Q: The target is an ABM domain-containing protein from Pseudomonadota, and the binder is a 74-residue minibinder.
Target sequence: MAVTEIVRLRPAEGVDEETFLAASEVFEQDYVRHRQGFIRRTLLRGDDGDWAVIVDWATITDAEASMAAFPTDAASAPFKAVLDPATFEMKRYVVERIFEPS
Starting binder: NKEEKKQKPERPVAIIAIKVDQAAAAIIKKIRKHHHHHHHNKKVEKEEQKAKAIALSIKKLAVRLMFILKKIID

Here is the predicted structure of the unmutated complex.
Amino acid sequence: MAVTEIVRLRPAEGVDEETFLAASEVFEQDYVRHRQGFIRRTLLRGDDGDWAVIVDWATITDAEASMAAFPTDAASAPFKAVLDPATFEMKRYVVERIFEPS
Amino acid sequence: NKEEKKQKPERPVAIIAIKVDQAAAAIIKKIRKHHHHHHHNKKVEKEEQKAKAIALSIKKLAVRLMFILKKIID
Repeated sequence: MAVTEIVRLRPAEGVDEETFLAASEVFEQDYVRHRQGFIRRTLLRGDDGDWAVIVDWATITDAEASMAAFPTDAASAPFKAVLDPATFEMKRYVVERIFEPS
Repeated sequence: NKEEKKQKPERPVAIIAIKVDQAAAAIIKKIRKHHHHHHHNKKVEKEEQKAKAIALSIKKLAVRLMFILKKIID
């Protein structure tokens, strides 16, 4: 079954928006899009310095494998370096329904 | 009967990995800033590689520890 991961995060202190966006793009290019079952990654910017990432996976196994490799994979280290660990939250949801436009 | 389904160690391990990689990046930035004022050399590359290797070792240990703790809680 397809799953959606919702990640809440903020840039680390002193990391400007341009640096954060560049690191997120490299992380997508070098890590995320090569993962088995990857469908889509959406980076969202909130009004008050909150950011969110939505990642869609084909199966829960694919999402779990990606997160299991995330701590130690070298391609993810530059992105982890620009995150505020105190604000990092992740939840995974089973996709129950998708409603498309006509 | 189990009280709750056992939790995956993904989130705590991810947070530890973020902290470790941020610390490693700060150390590497200091090394590079010093050598921006001096000629680049093999010693600088070795120190950067050592910081990255230590960070990786800590992250691997965190993964192992969280699985051990999960088993104990279970």
Every structure and every change in binding discussed here is computed, not measured. Trial 1 is A17E. A17 sits in the binder's helix 1, against the target's P71 and K80. What happens when this small, neutral residue becomes a longer, acidic one?

A: Predicted binding is weaker, so the starting design remains the incumbent. The model no longer settles on a trustworthy placement for the binder, so E17 has no new contacts to read. An acid near the target's K80 might look attractive on charge alone. The likelier problem is size: the side chain is much larger than alanine at a spot that sits close to P71.

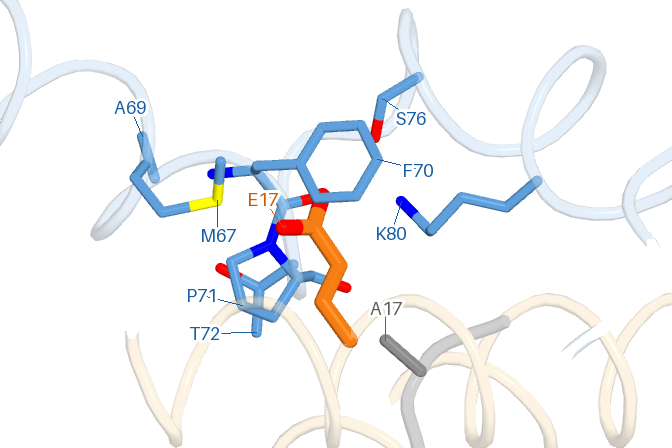
A17E, with the old side chain gray, the new one orange and the target's residues, including P71 and K80, blue; the variant is laid onto the earlier design's pose. Throughout, dashed lines are the polar contacts of just the one model drawn; only those that persist from model to model count as bonds in the text.

Q: Trial 2 is Q49R, in the binder's helix 2. Q49 has no steady contact with the target. Does a positive charge there matter?

A: The mutation is expected to enhance affinity, and Q49R is carried forward in a new incumbent. R49 itself still has no steady contact with the target. The differences lie in helix 1: the binder's R11 now forms a salt bridge with the target's E89 and an H-bond to the backbone of F88, and Q22 gains an H-bond to the backbone of K80. D21 no longer packs on A77. The contacts don't show how a change at position 49 leads to any of this.

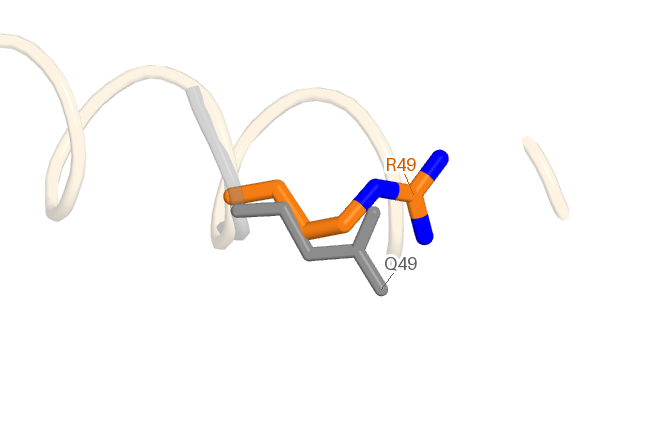
Q49R, with the old binder laid onto the new pose; no target residue is close enough to be drawn.

Q: Trial 3 is K59S, also in helix 2. K59 lies along the target's P71 and makes an H-bond to its backbone, but its positive charge is close to that of K80. Does a short, neutral serine do better?

A: No. Predicted binding is much weaker, and the incumbent stands. With serine, the binder has no reliable predicted position. The removal of a like charge near K80 evidently doesn't make up for what goes with it. Serine is much shorter than lysine, so it probably can't cover P71 in the same way.

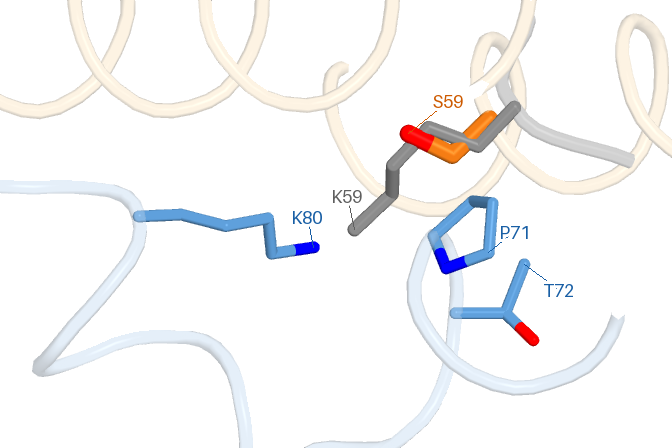
K59S, with the target's P71, T72 and K80.

Q: Trial 4 is K70Q, further along helix 2. K70 makes only a marginal contact with the target's E64. Glutamine keeps the polarity but drops the charge.

A: The mutation is expected to reduce affinity, and it isn't kept. No dependable pose comes out of the prediction. Losing a positive charge near an acidic residue may contribute, but the original contact is so slight that this is a thin explanation.

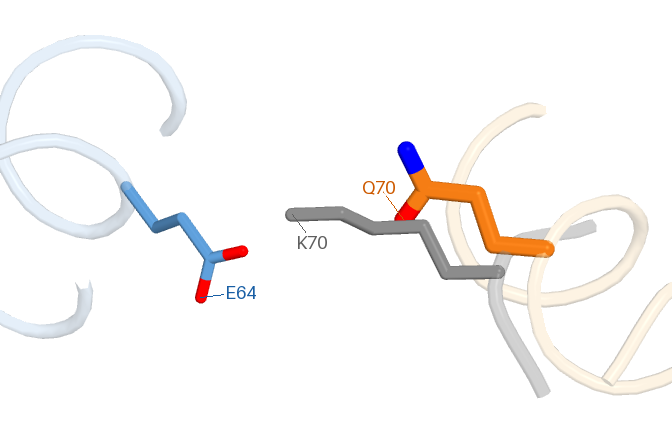
K70Q near the target's E64, with the variant laid onto the earlier design's pose.

Q: Trial 5 is L56S. L56, in helix 2, rests against the target's T72. What if that greasy side chain becomes small and polar?

A: Predicted binding is weaker, and leucine stays. The placement of the variant is too uncertain to give S56 any contacts. The probable cost is hydrophobic surface: leucine can cover the carbon part of T72, while serine offers little to replace it.

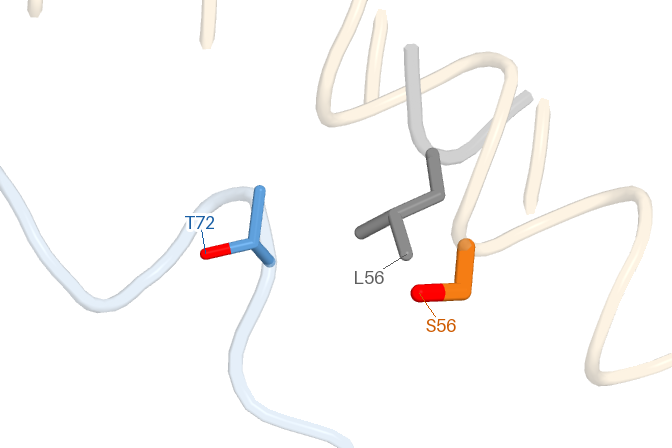
L56S beside the target's T72.

Q: Trial 6 is E10K, a full charge reversal in helix 1. E10 has a salt bridge with the target's R92 and packs on M67, though it also sits near the acidic E64. Which neighbor matters more?

A: The reversal is expected to reduce affinity, so E10 remains. The model finds no pose it can trust for K10. A lysine could in principle suit E64, but it gives up the salt bridge with R92 and brings a like charge towards it. That loss is the likely reason.

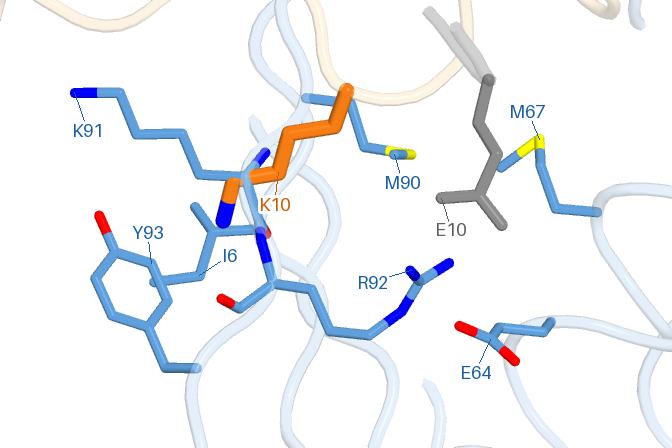
E10K among target residues including E64, M67 and R92, with the variant laid onto the earlier design's pose.

Q: Trial 7 is I18V, a subtle trim in helix 1. I18 packs against four target residues: K80, L83, P85 and F88. Does one carbon less make a difference?

A: It does in the model: predicted binding is weaker, and the incumbent is unchanged. The variant's position can't be called with confidence. Valine is just as hydrophobic in character but smaller, so it probably fills the space between those four residues less well.

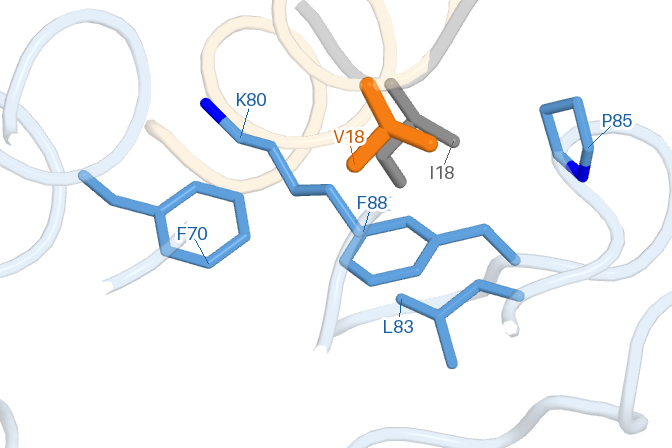
I18V with the target's K80, L83, P85 and F88 among the residues drawn, the variant laid onto the earlier design's pose.

Q: Trial 8 is I15F, one of the larger swaps in helix 1. I15 packs on the target's F88. Would an aromatic ring be a better partner for another ring?

A: Not according to the prediction, which has binding much weaker. I15 is retained. The model can't place the phenylalanine variant reliably. Aromatic character may suit F88 in principle, but the ring is bulkier than isoleucine, and there may be no room for it here.

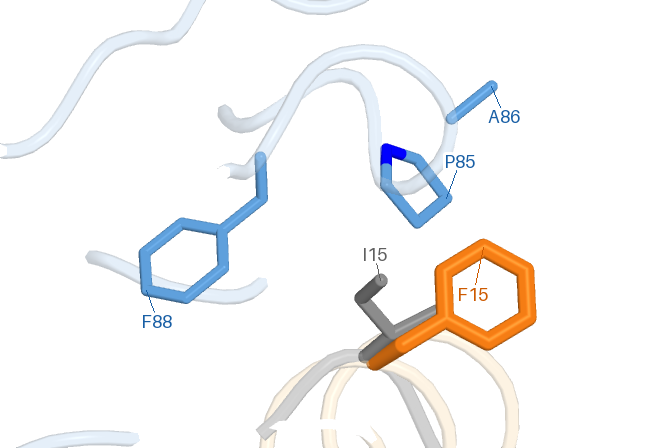
I15F near the target's P85, A86 and F88.

Q: Trial 9 returns to position 17 with A17K. In the incumbent, A17 packs on the target's P71. This time the long side chain is basic instead of acidic.

A: Predicted binding is much weaker, and alanine holds its place. Again there is no pose to rely on. Both long, charged side chains tried here do badly, whatever their sign, which points to size as the shared problem. Lysine also brings a positive charge to the neighborhood of the target's K80.

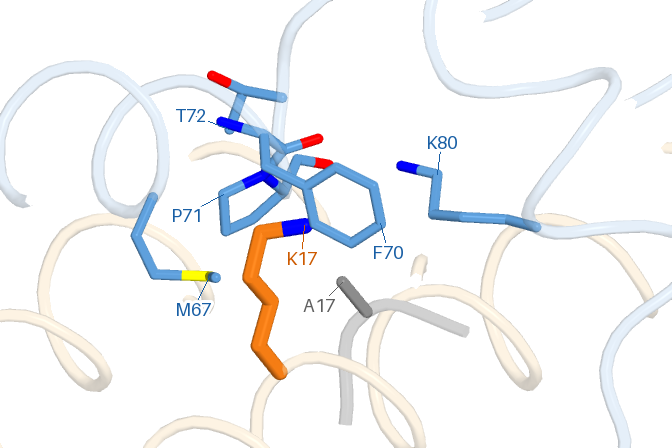
A17K with the target's P71 and K80 among the residues drawn, the variant laid onto the earlier design's pose.

Q: Trial 10 is A17S. Serine is only slightly larger than alanine, but it has a hydroxyl. A17 still touches P71 alone.

A: This mutation is expected to enhance affinity, and A17S joins Q49R in the new incumbent. S17 keeps the packing on P71, while elsewhere K59 loses its H-bond to the P71 backbone. Serine is small enough to stay where the long side chains fail, and its polarity may help beside P71 and K80, but the contact changes alone don't account for the gain.

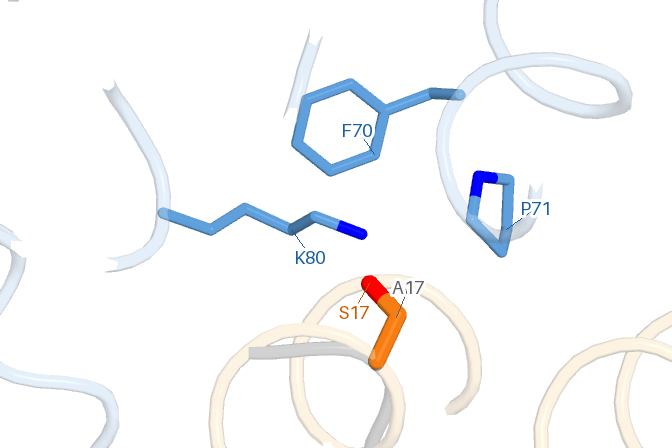
A17S with the target's F70, P71 and K80.

Q: Trial 11 is D21L. D21, in helix 1, forms a salt bridge with the target's K80. Can a hydrophobic side chain of similar length take over?

A: Predicted binding is much weaker, so D21 stays. The binder loses its confident placement altogether. Leucine has no charge to pair with K80, and the loss of that salt bridge is the simplest explanation.

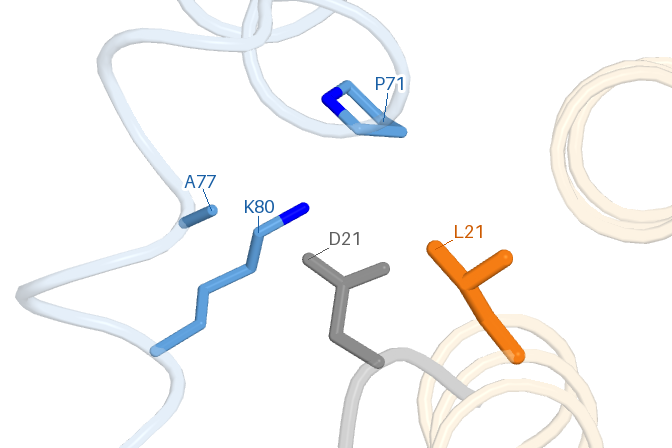
D21L with the target's P71, A77 and K80, the variant laid onto the earlier design's pose.

Q: Trial 12 is Q22F, next door in helix 1. Q22 makes H-bonds to the backbone of the target's K80 and L83. Phenylalanine swaps that polarity for a large ring.

A: The swap is expected to reduce affinity by a wide margin, and the incumbent keeps glutamine. No credible pose emerges for F22. Its side chain can't form H-bonds, so both backbone partners would go unanswered, and its bulk may add to the trouble.

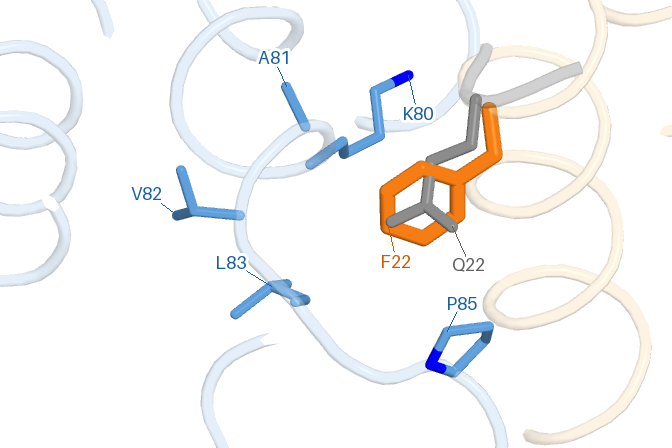
Q22F with target residues including K80, A81 and L83, the variant laid onto the earlier design's pose.

Q: Trial 13 is P9V, near the start of helix 1. P9 has no steady contact with the target. Is there anything to gain at such a position?

A: A great deal, in the model: predicted binding is much stronger, and P9V is carried forward with Q49R and A17S. V9 doesn't touch the target steadily either. Instead, the binder's Q7 now packs on the target's R92 and makes an H-bond to its backbone. On the debit side, E3 comes near the like-charged E64, and A14 no longer packs on F70. The effect seems to be indirect, perhaps through Q7, but the contacts don't prove it.

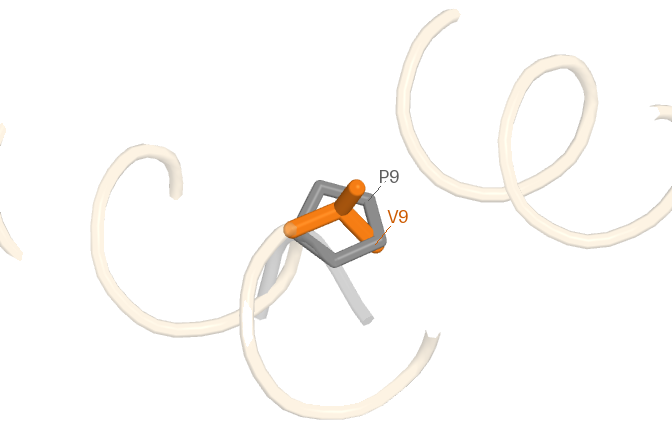
P9V, where no target residue is close enough to be drawn.

Q: Trial 14 is S17Y. S17 now packs on P71, with H-bonds to the P71 backbone and to K80. Tyrosine also has a hydroxyl, but on a large aromatic ring.

A: Predicted binding is much weaker, and serine stays. The model gives Y17 no secure position. Keeping a hydroxyl isn't enough; as with glutamate and lysine, the side chain is probably too big for this spot.

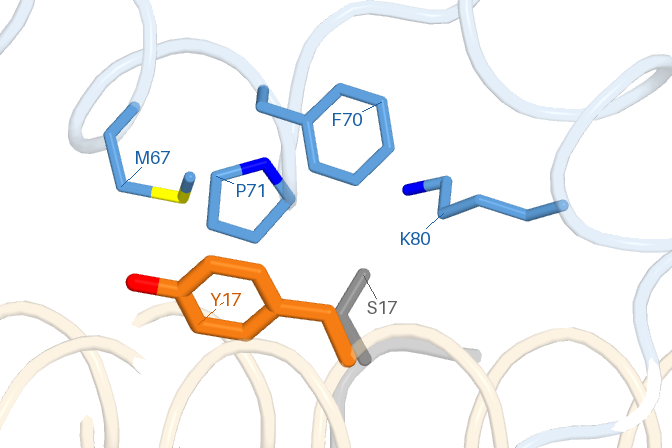
S17Y with the target's M67, F70, P71 and K80.

Q: Trial 15 is A25L, in helix 1. A25 has no steady contact with the target. Could a larger hydrophobic side chain reach it?

A: Only just, and predicted binding is essentially unchanged, so A25L isn't adopted. L25 makes a marginal contact with the target's A81. That is probably too little new hydrophobic contact to count.

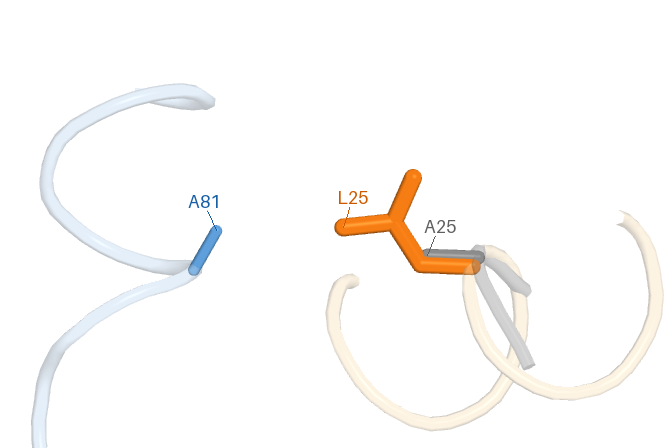
A25L near the target's A81.

Q: Trial 16 is S17A, which undoes the earlier change at position 17 in the present background. It removes the hydroxyl that makes H-bonds to K80 and the P71 backbone.

A: Predicted binding stays about level, and the incumbent keeps S17. A17 still packs on P71, and D21 now packs on K80. The H-bonds are lost without a clear penalty, so the advantage serine shows over alanine in trial 10 doesn't reappear here. What the two residues share is small size.

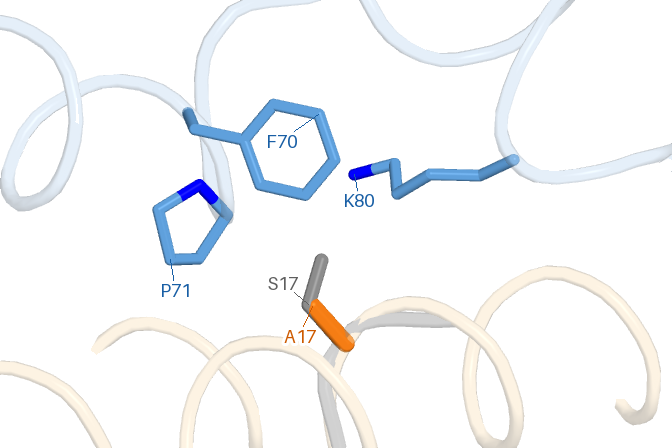
S17A with the target's F70, P71 and K80.

Q: Trial 17 is L65I, in helix 2. L65 has no steady contact with the target, and isoleucine is the same size with a different shape.

A: The prediction sees no real difference, and L65 is kept. I65 makes no steady contact either, which fits a swap between two similar hydrophobic residues away from the target.

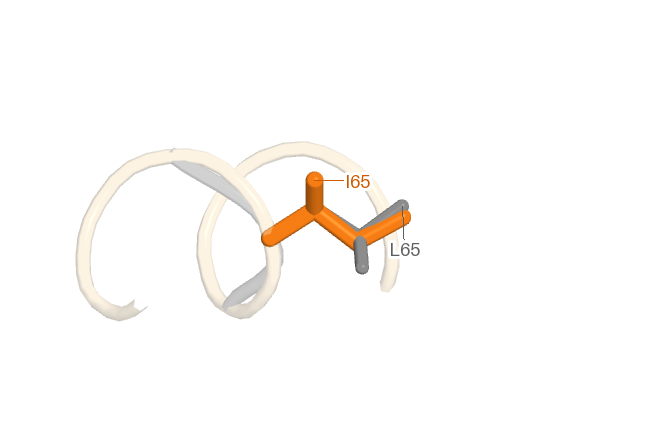
L65I, where no target residue is close enough to be drawn.

Q: Which design is best overall, and how does it compare with the start?

A: The best is the incumbent from trial 13, carrying P9V, A17S and Q49R. Its predicted binding is much stronger than the starting design's, with a confident modelled interface.
Final binder: NKEEKKQKVERPVAIISIKVDQAAAAIIKKIRKHHHHHHHNKKVEKEERKAKAIALSIKKLAVRLMFILKKIID

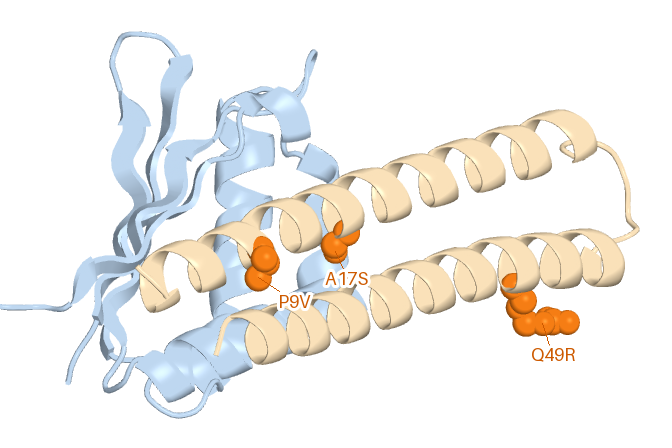
The whole final complex, with the target pale blue, the binder pale orange and the side chains at positions 9, 17 and 49 as orange spheres.

Q: What does this target want from a binder?

A: The predictions favor a helix 1 that matches charge and shape closely. Position 17 needs a small side chain against P71: alanine and serine both serve, while glutamate, lysine and tyrosine all fare worse. Position 21 favors an acid for K80, position 10 an acid for R92, and position 22 a glutamine that can make H-bonds to the backbone of K80 and L83. Positions 15 and 18 favor isoleucine near F88, where neither a bulkier ring at 15 nor a smaller valine at 18 is tolerated.

On helix 2, the predictions favor a leucine at 56 over T72 and a lysine at 59 along P71, despite the nearby charge of K80. Lysine at 70 also does better than glutamine, for less obvious reasons. Apart from position 17, each of these preferences rests on a single replacement.

What to avoid is bulk at 15 or 17, and the loss of a charge or polar group that already has a partner. Residues that don't touch the target still deserve attention: P9V and Q49R both raise predicted affinity without steady contacts of their own, though A25L and L65I show that many such changes may do nothing.